# Nanobody variants against a uracil-DNA glycosylase-like protein

The target was a uracil-DNA glycosylase-like domain-containing protein from Coriobacteriia.

Target sequence: MAVSDEGYQHIEHGFEPVFDEHSRVLVLGSFPSVLSRANAFYYGNSQNRFWRVMATCLGMPVPPNEGDPLASGEPATLDASIAAKRSMLLNGGVALWDVIESCDIKGSSDASIRNVVPAHIERITDAAPIEAVVCNGGTAGRLYKRYLQDRTGLPAIVLPSTSPANATWRLERLVERWSGAADWQAFSI

Starting nanobody, numbered sequentially along the chain: EVQLVESGGGLVQPGGSLTLSCAASGFDDPIYFMAWYRQAPGKKRELVAGVRLNGATHYMDSVKGRFTISRDNAKNSVYLQMNSLRAEDTAVYYCAAIENPGLLKRYWGQGTLVTVSS

The two are predicted to dock like this:
Amino acid sequence: MAVSDEGYQHIEHGFEPVFDEHSRVLVLGSFPSVLSRANAFYYGNSQNRFWRVMATCLGMPVPPNEGDPLASGEPATLDASIAAKRSMLLNGGVALWDVIESCDIKGSSDASIRNVVPAHIERITDAAPIEAVVCNGGTAGRLYKRYLQDRTGLPAIVLPSTSPANATWRLERLVERWSGAADWQAFSI
Amino acid sequence: EVQLVESGGGLVQPGGSLTLSCAASGFDDPIYFMAWYRQAPGKKRELVAGVRLNGATHYMDSVKGRFTISRDNAKNSVYLQMNSLRAEDTAVYYCAAIENPGLLKRYWGQGTLVTVSS
């Protein structure tokens, strides 16, 4: 049972990775936020810079968030937003997941994370020719090294978190650092 | 300067075999991923097979069971053993390597032509 002592909750990732047989670069966060879990898709908070950073790295238009105006004049649905984001990643040769499949946590504190079940990363690395791993944030990087690196056989480049909580890293600085870390457009098909 | 030099291409009959070789030089750090790609006329370049430093391999579906990728880490070399060759395997084959630390960059060889024809 997920009921824990002293205010711990058991939480699960709860939705699928993005990848296909053409994926070349695997991007990992630590664990999805409450909003991302509610949406069943990655980086759902519009203040998270991930989608703007990734679109810039890939040389592609920024996909819409839910509610953004489309060419039709209608606001994007959540499903349309997710579809555009999936399409950008797959066309760019990028797989997306998180290190943690499930864990116990107190509140939203990364420091309280315990009883980690890591993602079954072979679902991606057996299905796609992953050449490189990028971790979004230091927590993801530490978890990757601890739980996943031996299974993938690849070290990760750890990049500054796109989370709005990483406030000293403004968008322009994030774009410089993420773009400089890899020849992102060489991974697209 | 980084170089990838392919060899071993040529003309072969259907059902025949061929071994491609690629020697990498000029890398200061481990080469974490080496691969063979191919490009047929009028088609996009596609991954044929890849191998990670730890020996893990990946193959495109149409070559599984016919092609074997291997690497010799002491020589910084990667090989593609191609058996039971078919006309659709005709392409220019390219060696690729990914440089690791600090800047993940893929390097390409010049290509070697494989023609499968009776």
């Amino acid at each position: 049972m997920a009921v824990s002592d002293e205010g711990y909750q058991h939480i699960e990732h709860g939705f699928e990775p993005v990848f296909d047989e053409h994926s070349r670069v695997l991007v990992l966060g630590s664990f999805p936020s409450v909003l991302s879990r509610a949406n069943a898709f990655y980086y759902g908070n519009s203040q998270n810079r991930f989608w703007r950073v990734m679109a810039t790295c890939l040389g592609m238009p920024v996909p819409p968030n839910e509610g953004d105006p489309l060419a039709s004049g209608e606001p994007a649905t959540l499903d349309a937003s997710i579809a555009a984001k999936r399409s950008m990643l797959l066309n760019g040769g990028v797989a997306l997941w998180d290190v943690i499949e499930s864990c116990d946590i107190k509140g939203s504190s990364d420091a309280s994370i315990r009883n980690v079940v890591p993602a079954h990363i072979e679902r991606i690395t057996d299905a796609a020719p992953i050449e490189a791993v990028v971790c979004n944030g230091g927590t993801a990087g530490r978890l990757y090294k601890r739980y996943l690196q031996d299974r993938t056989g690849l070290p990760a480049i750890v990049l500054p978190s796109t989370s709005p909580a990483n406030a000293t890293w403004r968008l322009e600085r994030l774009v410089e650092r993420w773009s400089g870390a890899a020849d992102w457009q060489a991974f697209s098909i | 300067e980084v170089q990838l030099v392919e060899s071993g291409g040529g003309l072969v009959q259907p059902g025949g075999s061929l071994t491609l070789s690629c020697a990498a030089s000029g890398f200061d750090d481990p080469i974490y991923f080496m691969a063979w790609y191919r490009q047929a006329p009028g088609k996009k370049r596609e991954l044929v097979a890849g191998v990670r430093l730890n020996g893990a391999t990946h193959y495109m579906d149409s070559v599984k069971g016919r092609f074997t990728i291997s690497r010799d880490n002491a020589k910084n070399s990667v090989y593609l053993q191609m058996n039971s060759l078919r006309a659709e395997d005709t392409a220019v084959y390219y060696c690729a390597a990914i440089e690791n630390p600090g800047l993940l960059k893929r390097y390409w060889g010049q290509g070697t032509l494989v023609t499968v024809s009776s």

All structures and changes in binding were predicted by a computational model, and none was measured.

Design 1. The edit D29S replaced an aspartate in the binder's CDR1 that made no consistent contact with the target. Predicted affinity was higher than for the starting nanobody, and this design became the incumbent. S29 made no consistent contact either, so the contacts did not explain the gain. Removing a negative charge may have acted indirectly, perhaps through the shape of the loop.

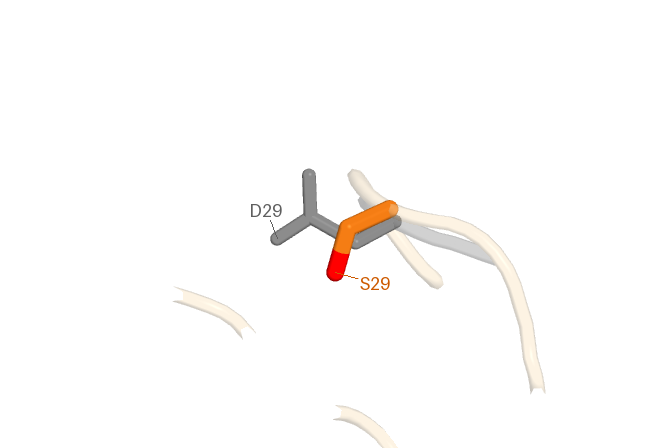
D29S, with no target residue near enough to draw; close-ups show the old side chain in gray, the new one in orange and target residues in blue. Here and below, any dashes link polar atoms that lie close in one sampled model; the description keeps to bonds found in a majority of the models.

Design 2. N100R changed a CDR3 asparagine that rested against I157, on a strand of the target. The modelled interaction got weaker, and the edit was dropped. R100 kept that contact and added a hydrogen bond to the backbone of target A156. The cost of placing a charge beside this largely nonpolar patch probably outweighed the new bond.

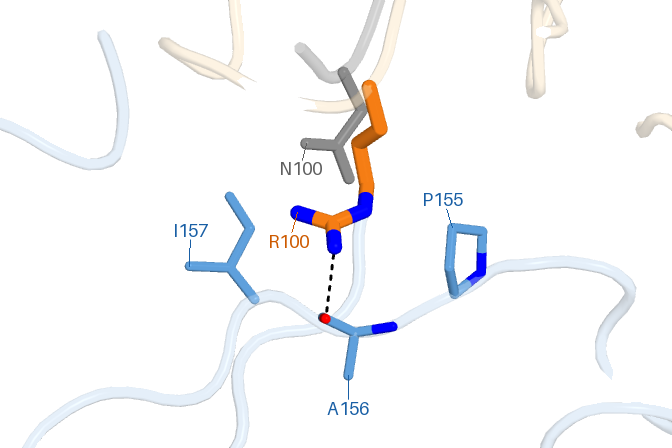
N100R beside target P155, A156 and I157.

Design 3. L104S+R106P altered two CDR3 residues. L104 had lain against target A132, I157 and A182, with a backbone-to-backbone hydrogen bond to A181. R106 had formed a salt bridge with target E131 and a hydrogen bond to the backbone of A186. The design scored far below the incumbent, and the model could not place it reliably. Lost hydrophobic bulk, lost charge pairing or proline's constraint on the backbone could each have contributed.

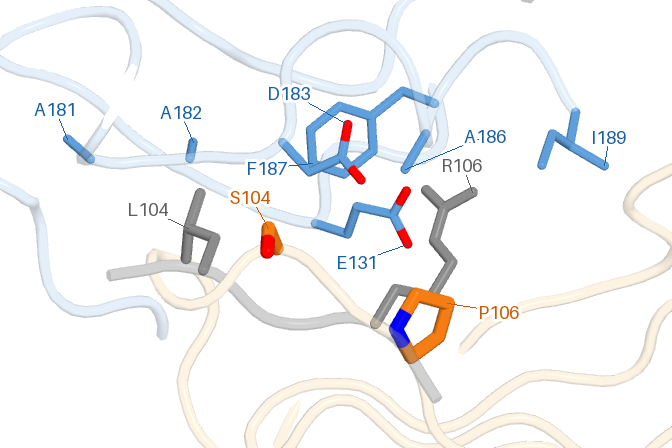
L104S+R106P with target E131, A181, A182, A186 and F187.

Design 4. Y32T+H58A+R106S edited all three CDRs. Y32 had touched target P155, H58 had touched target A128 and P129, and R106 had paired with target E131. Predicted affinity was much lower, and no dependable binding orientation emerged. All three side chains became smaller, which plausibly stripped away too much contact surface, although their separate effects were unresolved.

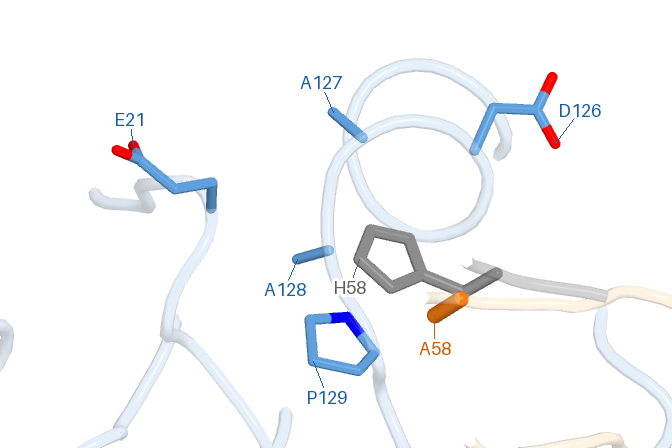
H58A near target A127, A128 and P129.

Design 5. Y32F removed only the hydroxyl from the CDR1 tyrosine that lay against target P155. This edit was expected to hurt severely, and the geometry of the complex became uncertain. Y32 had shown no hydrogen bond to the target, so its contacts did not account for the loss. The hydroxyl may have supported the binder's own loop structure.

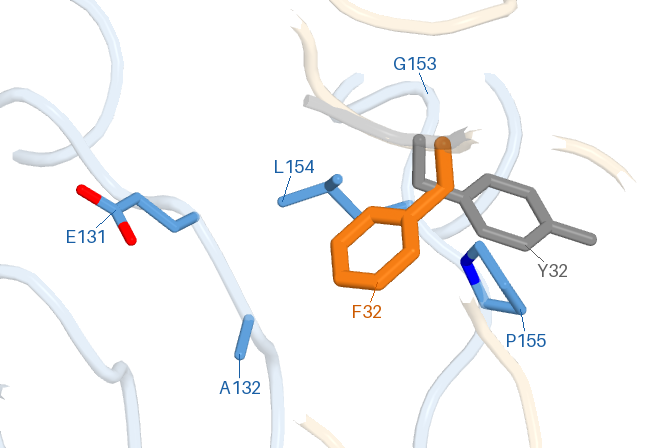
Y32F beside target G153, L154 and P155.

Design 6. Y32R+N54D+H58N replaced the binder's contacts with target P155, G153 and the A128–P129 pair, respectively. The result was expected to be a much weaker binder than the incumbent and had no well-defined position on the target. Exchanging two rings for polar chains, while adding charges beside uncharged loop residues, probably suited this surface poorly.

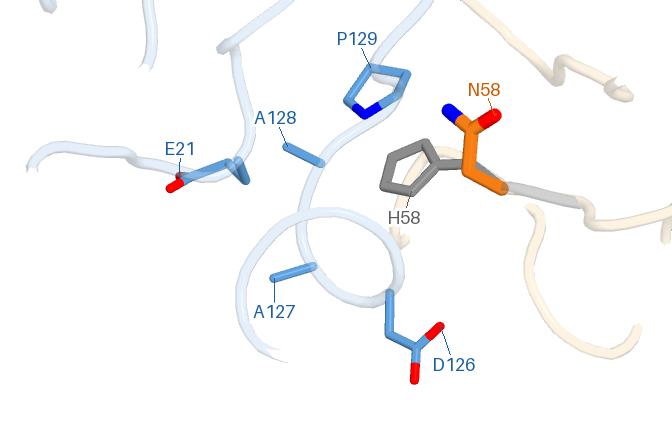
H58N, overlaid on the earlier design's pose, near target A128 and P129.

Design 7. F33K+L104V+R106H changed F33 in CDR1 and R106 in CDR3, both in contact with target E131, along with L104, which met target A132, I157 and A182. The modelled interaction got much weaker, leaving no trustworthy contacts to examine. Histidine is shorter than arginine and mostly neutral, so the salt bridge may have been lost, but the other edits could also have been responsible.

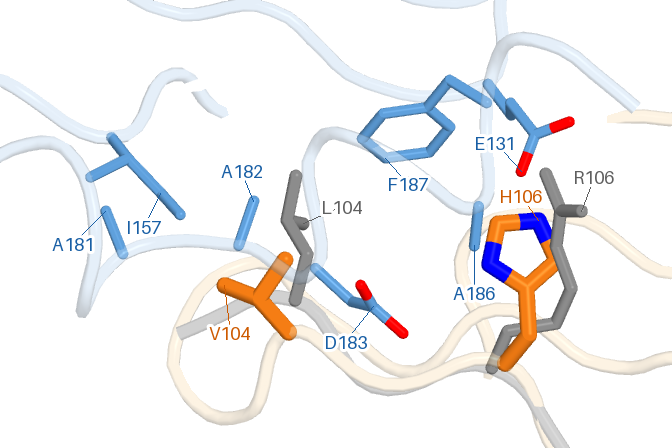
L104V+R106H, overlaid on the earlier design's pose, with target E131, I157, A182 and F187.

Design 8. R52Q replaced a CDR2 arginine that hydrogen-bonded to the backbone of target T125 and I130 and leaned against L154. With this edit alone, predicted affinity was far lower, and the binder could not be positioned with confidence. Glutamine probably lacked the reach and the multiple hydrogen-bond donors that let arginine span separate backbone carbonyls.

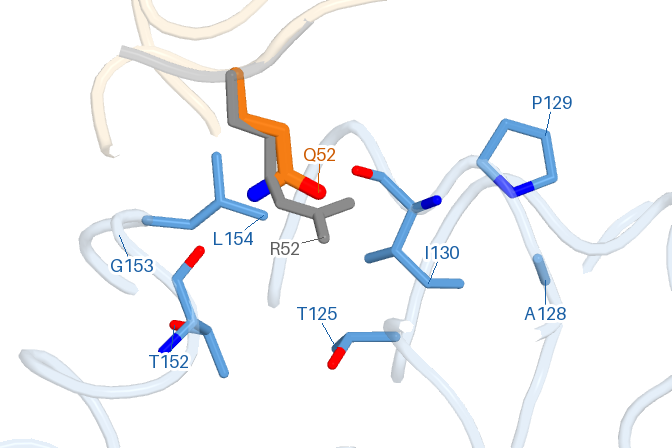
R52Q, overlaid on the earlier design's pose, among target T125, I130 and L154.

Design 9. R52F+H58L+L104K changed the same arginine, the histidine beside target A128 and P129, and the leucine beside target A132, I157 and A182. It scored far below the incumbent and gave no reliable complex. A phenylalanine side chain cannot donate hydrogen bonds, and lysine would bring charge into a nonpolar site. Both were plausible causes, though neither was isolated.

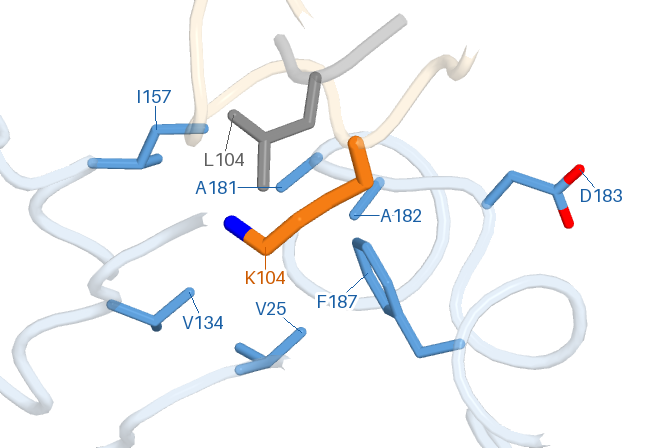
L104K, overlaid on the earlier design's pose, near target V134, I157, A182 and F187.

Design 10. N54L put leucine in place of the CDR2 asparagine that touched G153 in a target loop. The variant was expected to be a far weaker binder, and its placement was uncertain. Because glycine presents mostly backbone, a small polar neighbour may have suited this spot better than a branched hydrocarbon.

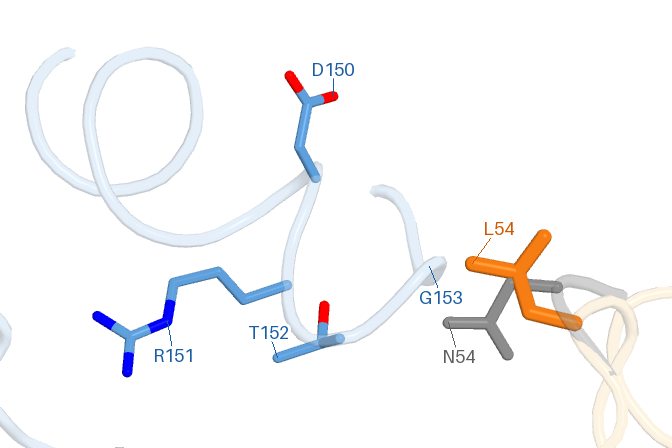
N54L beside target D150, R151, T152 and G153.

Design 11. Y32M+L104I+R106Q replaced the ring against target P155, the leucine against target A132, I157 and A182, and the arginine paired with target E131. Predicted affinity dropped sharply, and the model found no convincing arrangement. Glutamine could not preserve a salt bridge, but the missing tyrosine or the altered branching at binder position 104 may have mattered as much.

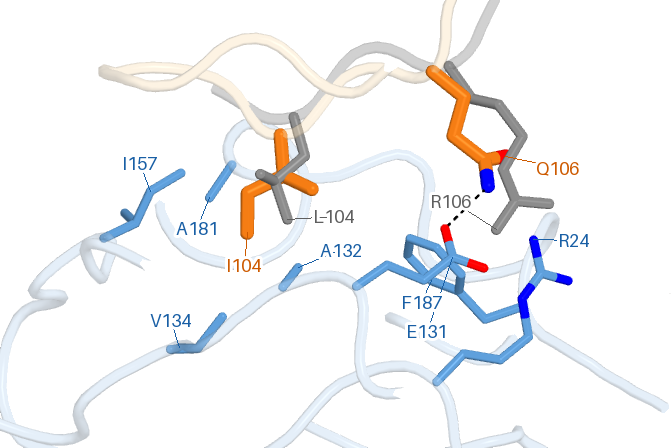
L104I+R106Q with target R24, E131, A132, I157 and F187.

Design 12. N54V introduced valine at the CDR2 position touching target G153. The design scored below the incumbent and was set aside. V54 still touched G153, but binder R52 lost its hydrogen bond to the backbone of target I130. Together with N54L, this suggested that nonpolar side chains fitted poorly here and could disturb neighbouring CDR2 contacts.

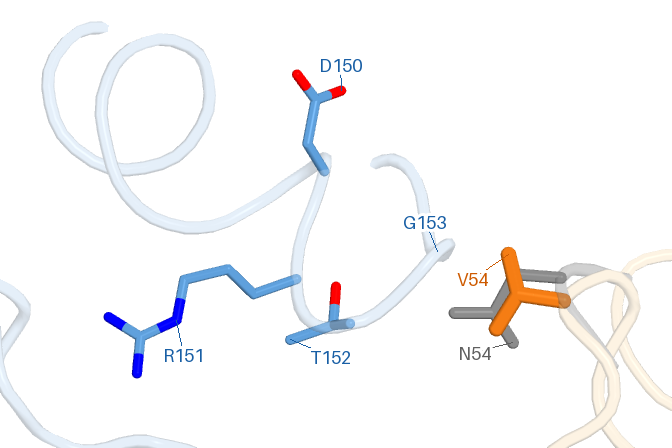
N54V beside target D150, R151, T152 and G153.

Design 13. N100I substituted isoleucine for the CDR3 asparagine next to target I157. The modelled interaction became much weaker, with no clear binding orientation. Hydrophobicity alone was apparently insufficient at this position, and branching close to the backbone may have strained the loop.

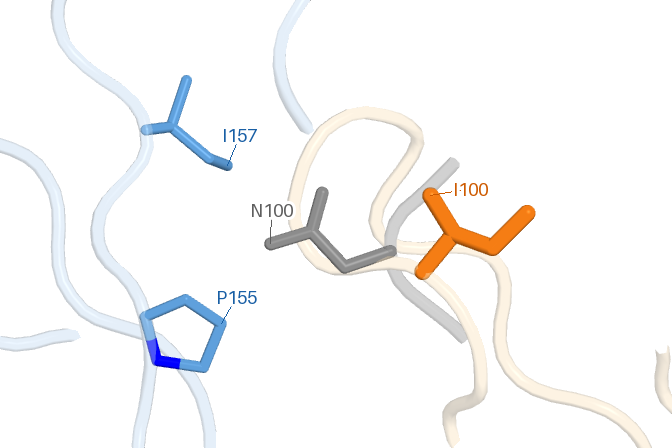
N100I near target P155 and I157.

Design 14. F33L+L103Y removed a CDR1 ring that lay against target E131 and enlarged the CDR3 residue touching A181, in a target helix. The pair was expected to hurt greatly, and the predicted complex was too uncertain to read. Either reduced packing at binder position 33 or crowding at 103 could have been the cause.

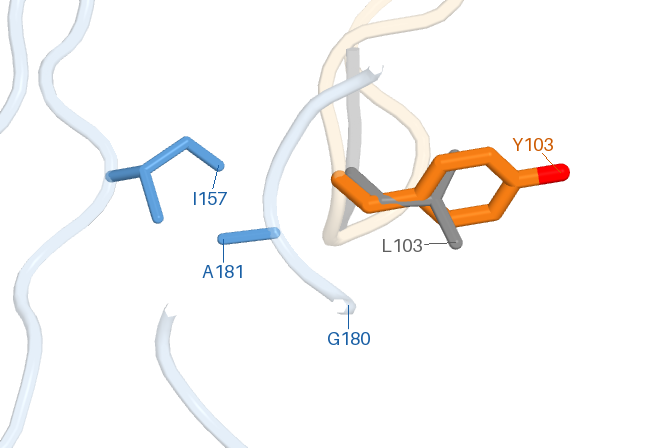
L103Y near target I157, G180 and A181.

Design 15. Y32N+R52Y replaced the tyrosine on target P155 and the arginine bonded to the backbone of target T125 and I130. Predicted affinity was much lower, so design 1 remained the incumbent. No reliable placement was obtained, as with the single edits Y32F and R52Q, suggesting that both original side chains were hard to replace.

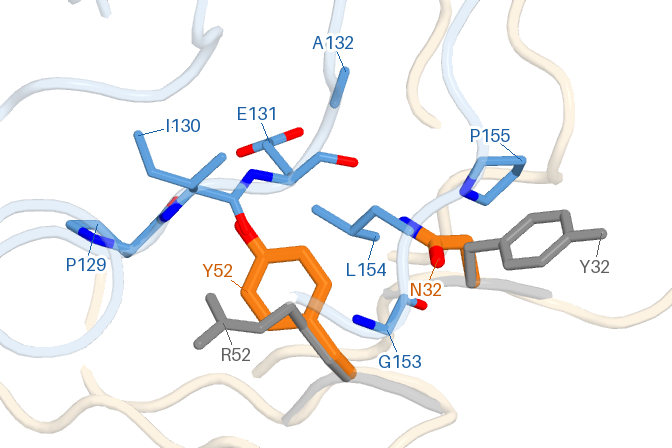
Y32N+R52Y, overlaid on the earlier design's pose, with target I130, L154 and P155.

Design 16. N100F+L103I+L104F changed three CDR3 residues. N100 had touched target I157, L103 had touched target A181, and L104 had met target A132, I157 and A182. The design scored above the incumbent and replaced it. F100 spread across target P155, A156 and I157, while I103 stayed against A181. F104 touched target A132, V133, P155 and I157 and kept its backbone bond to A181, although binder R106 lost its bond to target A186. Broader coverage of the nonpolar patch probably helped, but no single edit could be credited.

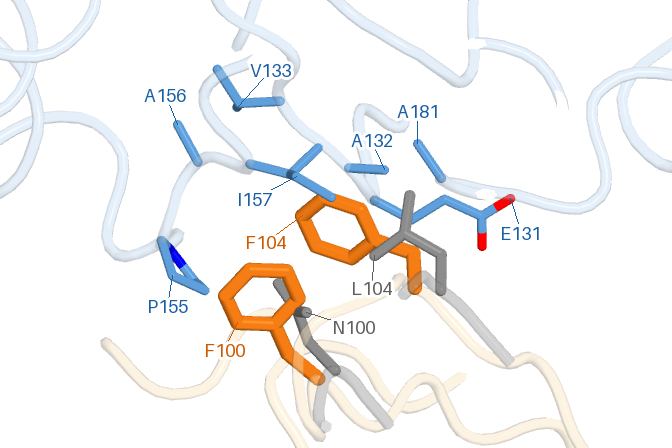
N100F+L104F with target A132, V133, P155, A156 and I157.

Design 17. A56G+F104L changed a CDR2 alanine with no consistent target contact and restored leucine where F104 had touched target A132, V133, P155 and I157. The modelled interaction got stronger, and both edits were carried forward. G56 also lacked a consistent contact. L104 met target A132, I157 and A182 and made backbone-to-backbone bonds with A181 and D183. Binder Y37 gained a hydrogen bond to target E131, binder I98 reached target F187, and binder I103 shifted from target A181 to A182. Leucine may have seated CDR3 better, though added flexibility from glycine could also have contributed.

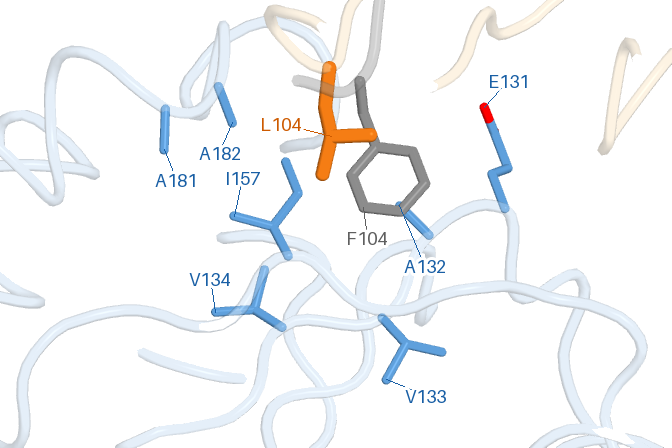
F104L among target A132, V134, I157, A181 and A182.

Design 18. I103L returned leucine to the CDR3 position where isoleucine touched target A182. The variant was expected to be a much weaker binder, and the incumbent was retained. L103 touched both target A181 and A182, so lost contact did not explain the decline. Isoleucine's branching may have favored a better loop conformation in this background.

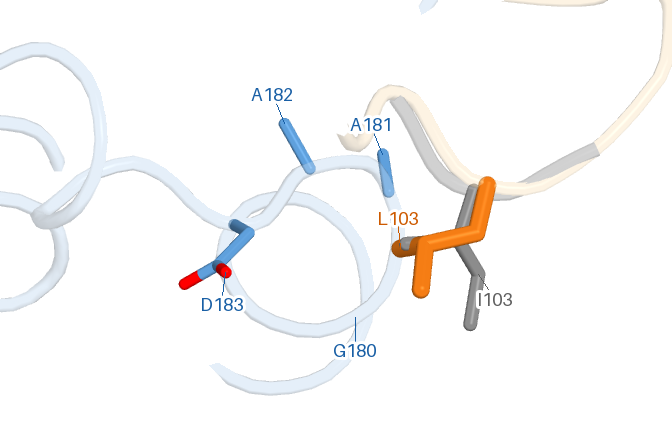
I103L beside target G180, A181, A182 and D183.

Design 17 was the best overall. It carried D29S+A56G+N100F+L103I, scored far above the starting nanobody and had a confidently predicted interface.

Final sequence: EVQLVESGGGLVQPGGSLTLSCAASGFDSPIYFMAWYRQAPGKKRELVAGVRLNGGTHYMDSVKGRFTISRDNAKNSVYLQMNSLRAEDTAVYYCAAIEFPGILKRYWGQGTLVTVSS

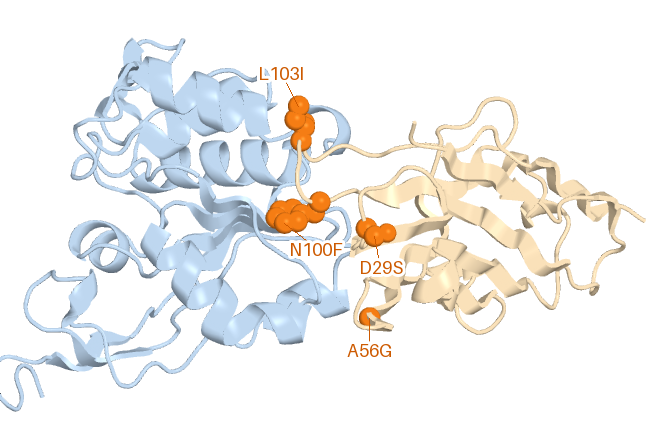
The final complex, with the target in pale blue, the binder in pale orange and side chains that differ from the start as orange spheres.

Taken together, the predictions favored nonpolar CDR3 side chains of particular shapes: phenylalanine at 100 over target P155 to I157, isoleucine at 103 against target A182, and leucine at 104 beside target A132 and I157, with its backbone bonded to A181 and D183. Of these, only I103 was supported by a single-edit comparison. Target E131 was held by a salt bridge from binder R106, a hydrogen bond from framework Y37 and contact with F33. Binder L47 and H58 covered target P129, and binder I98 met target F187.

In CDR1 and CDR2, single edits favored tyrosine at 32 against target P155, arginine at 52 and asparagine at 54. In the best design the last two hydrogen-bonded to the target backbone, R52 at T125 and T152 and N54 at R151. Away from the contacts, serine was preferred to aspartate at binder position 29. The predictions argued against removing the hydroxyl at 32, shortening R52, or placing aliphatic residues at 54, arginine or isoleucine at 100, or leucine at 103. Designs that replaced R106 or made position 104 polar also fared poorly, though always with other edits present.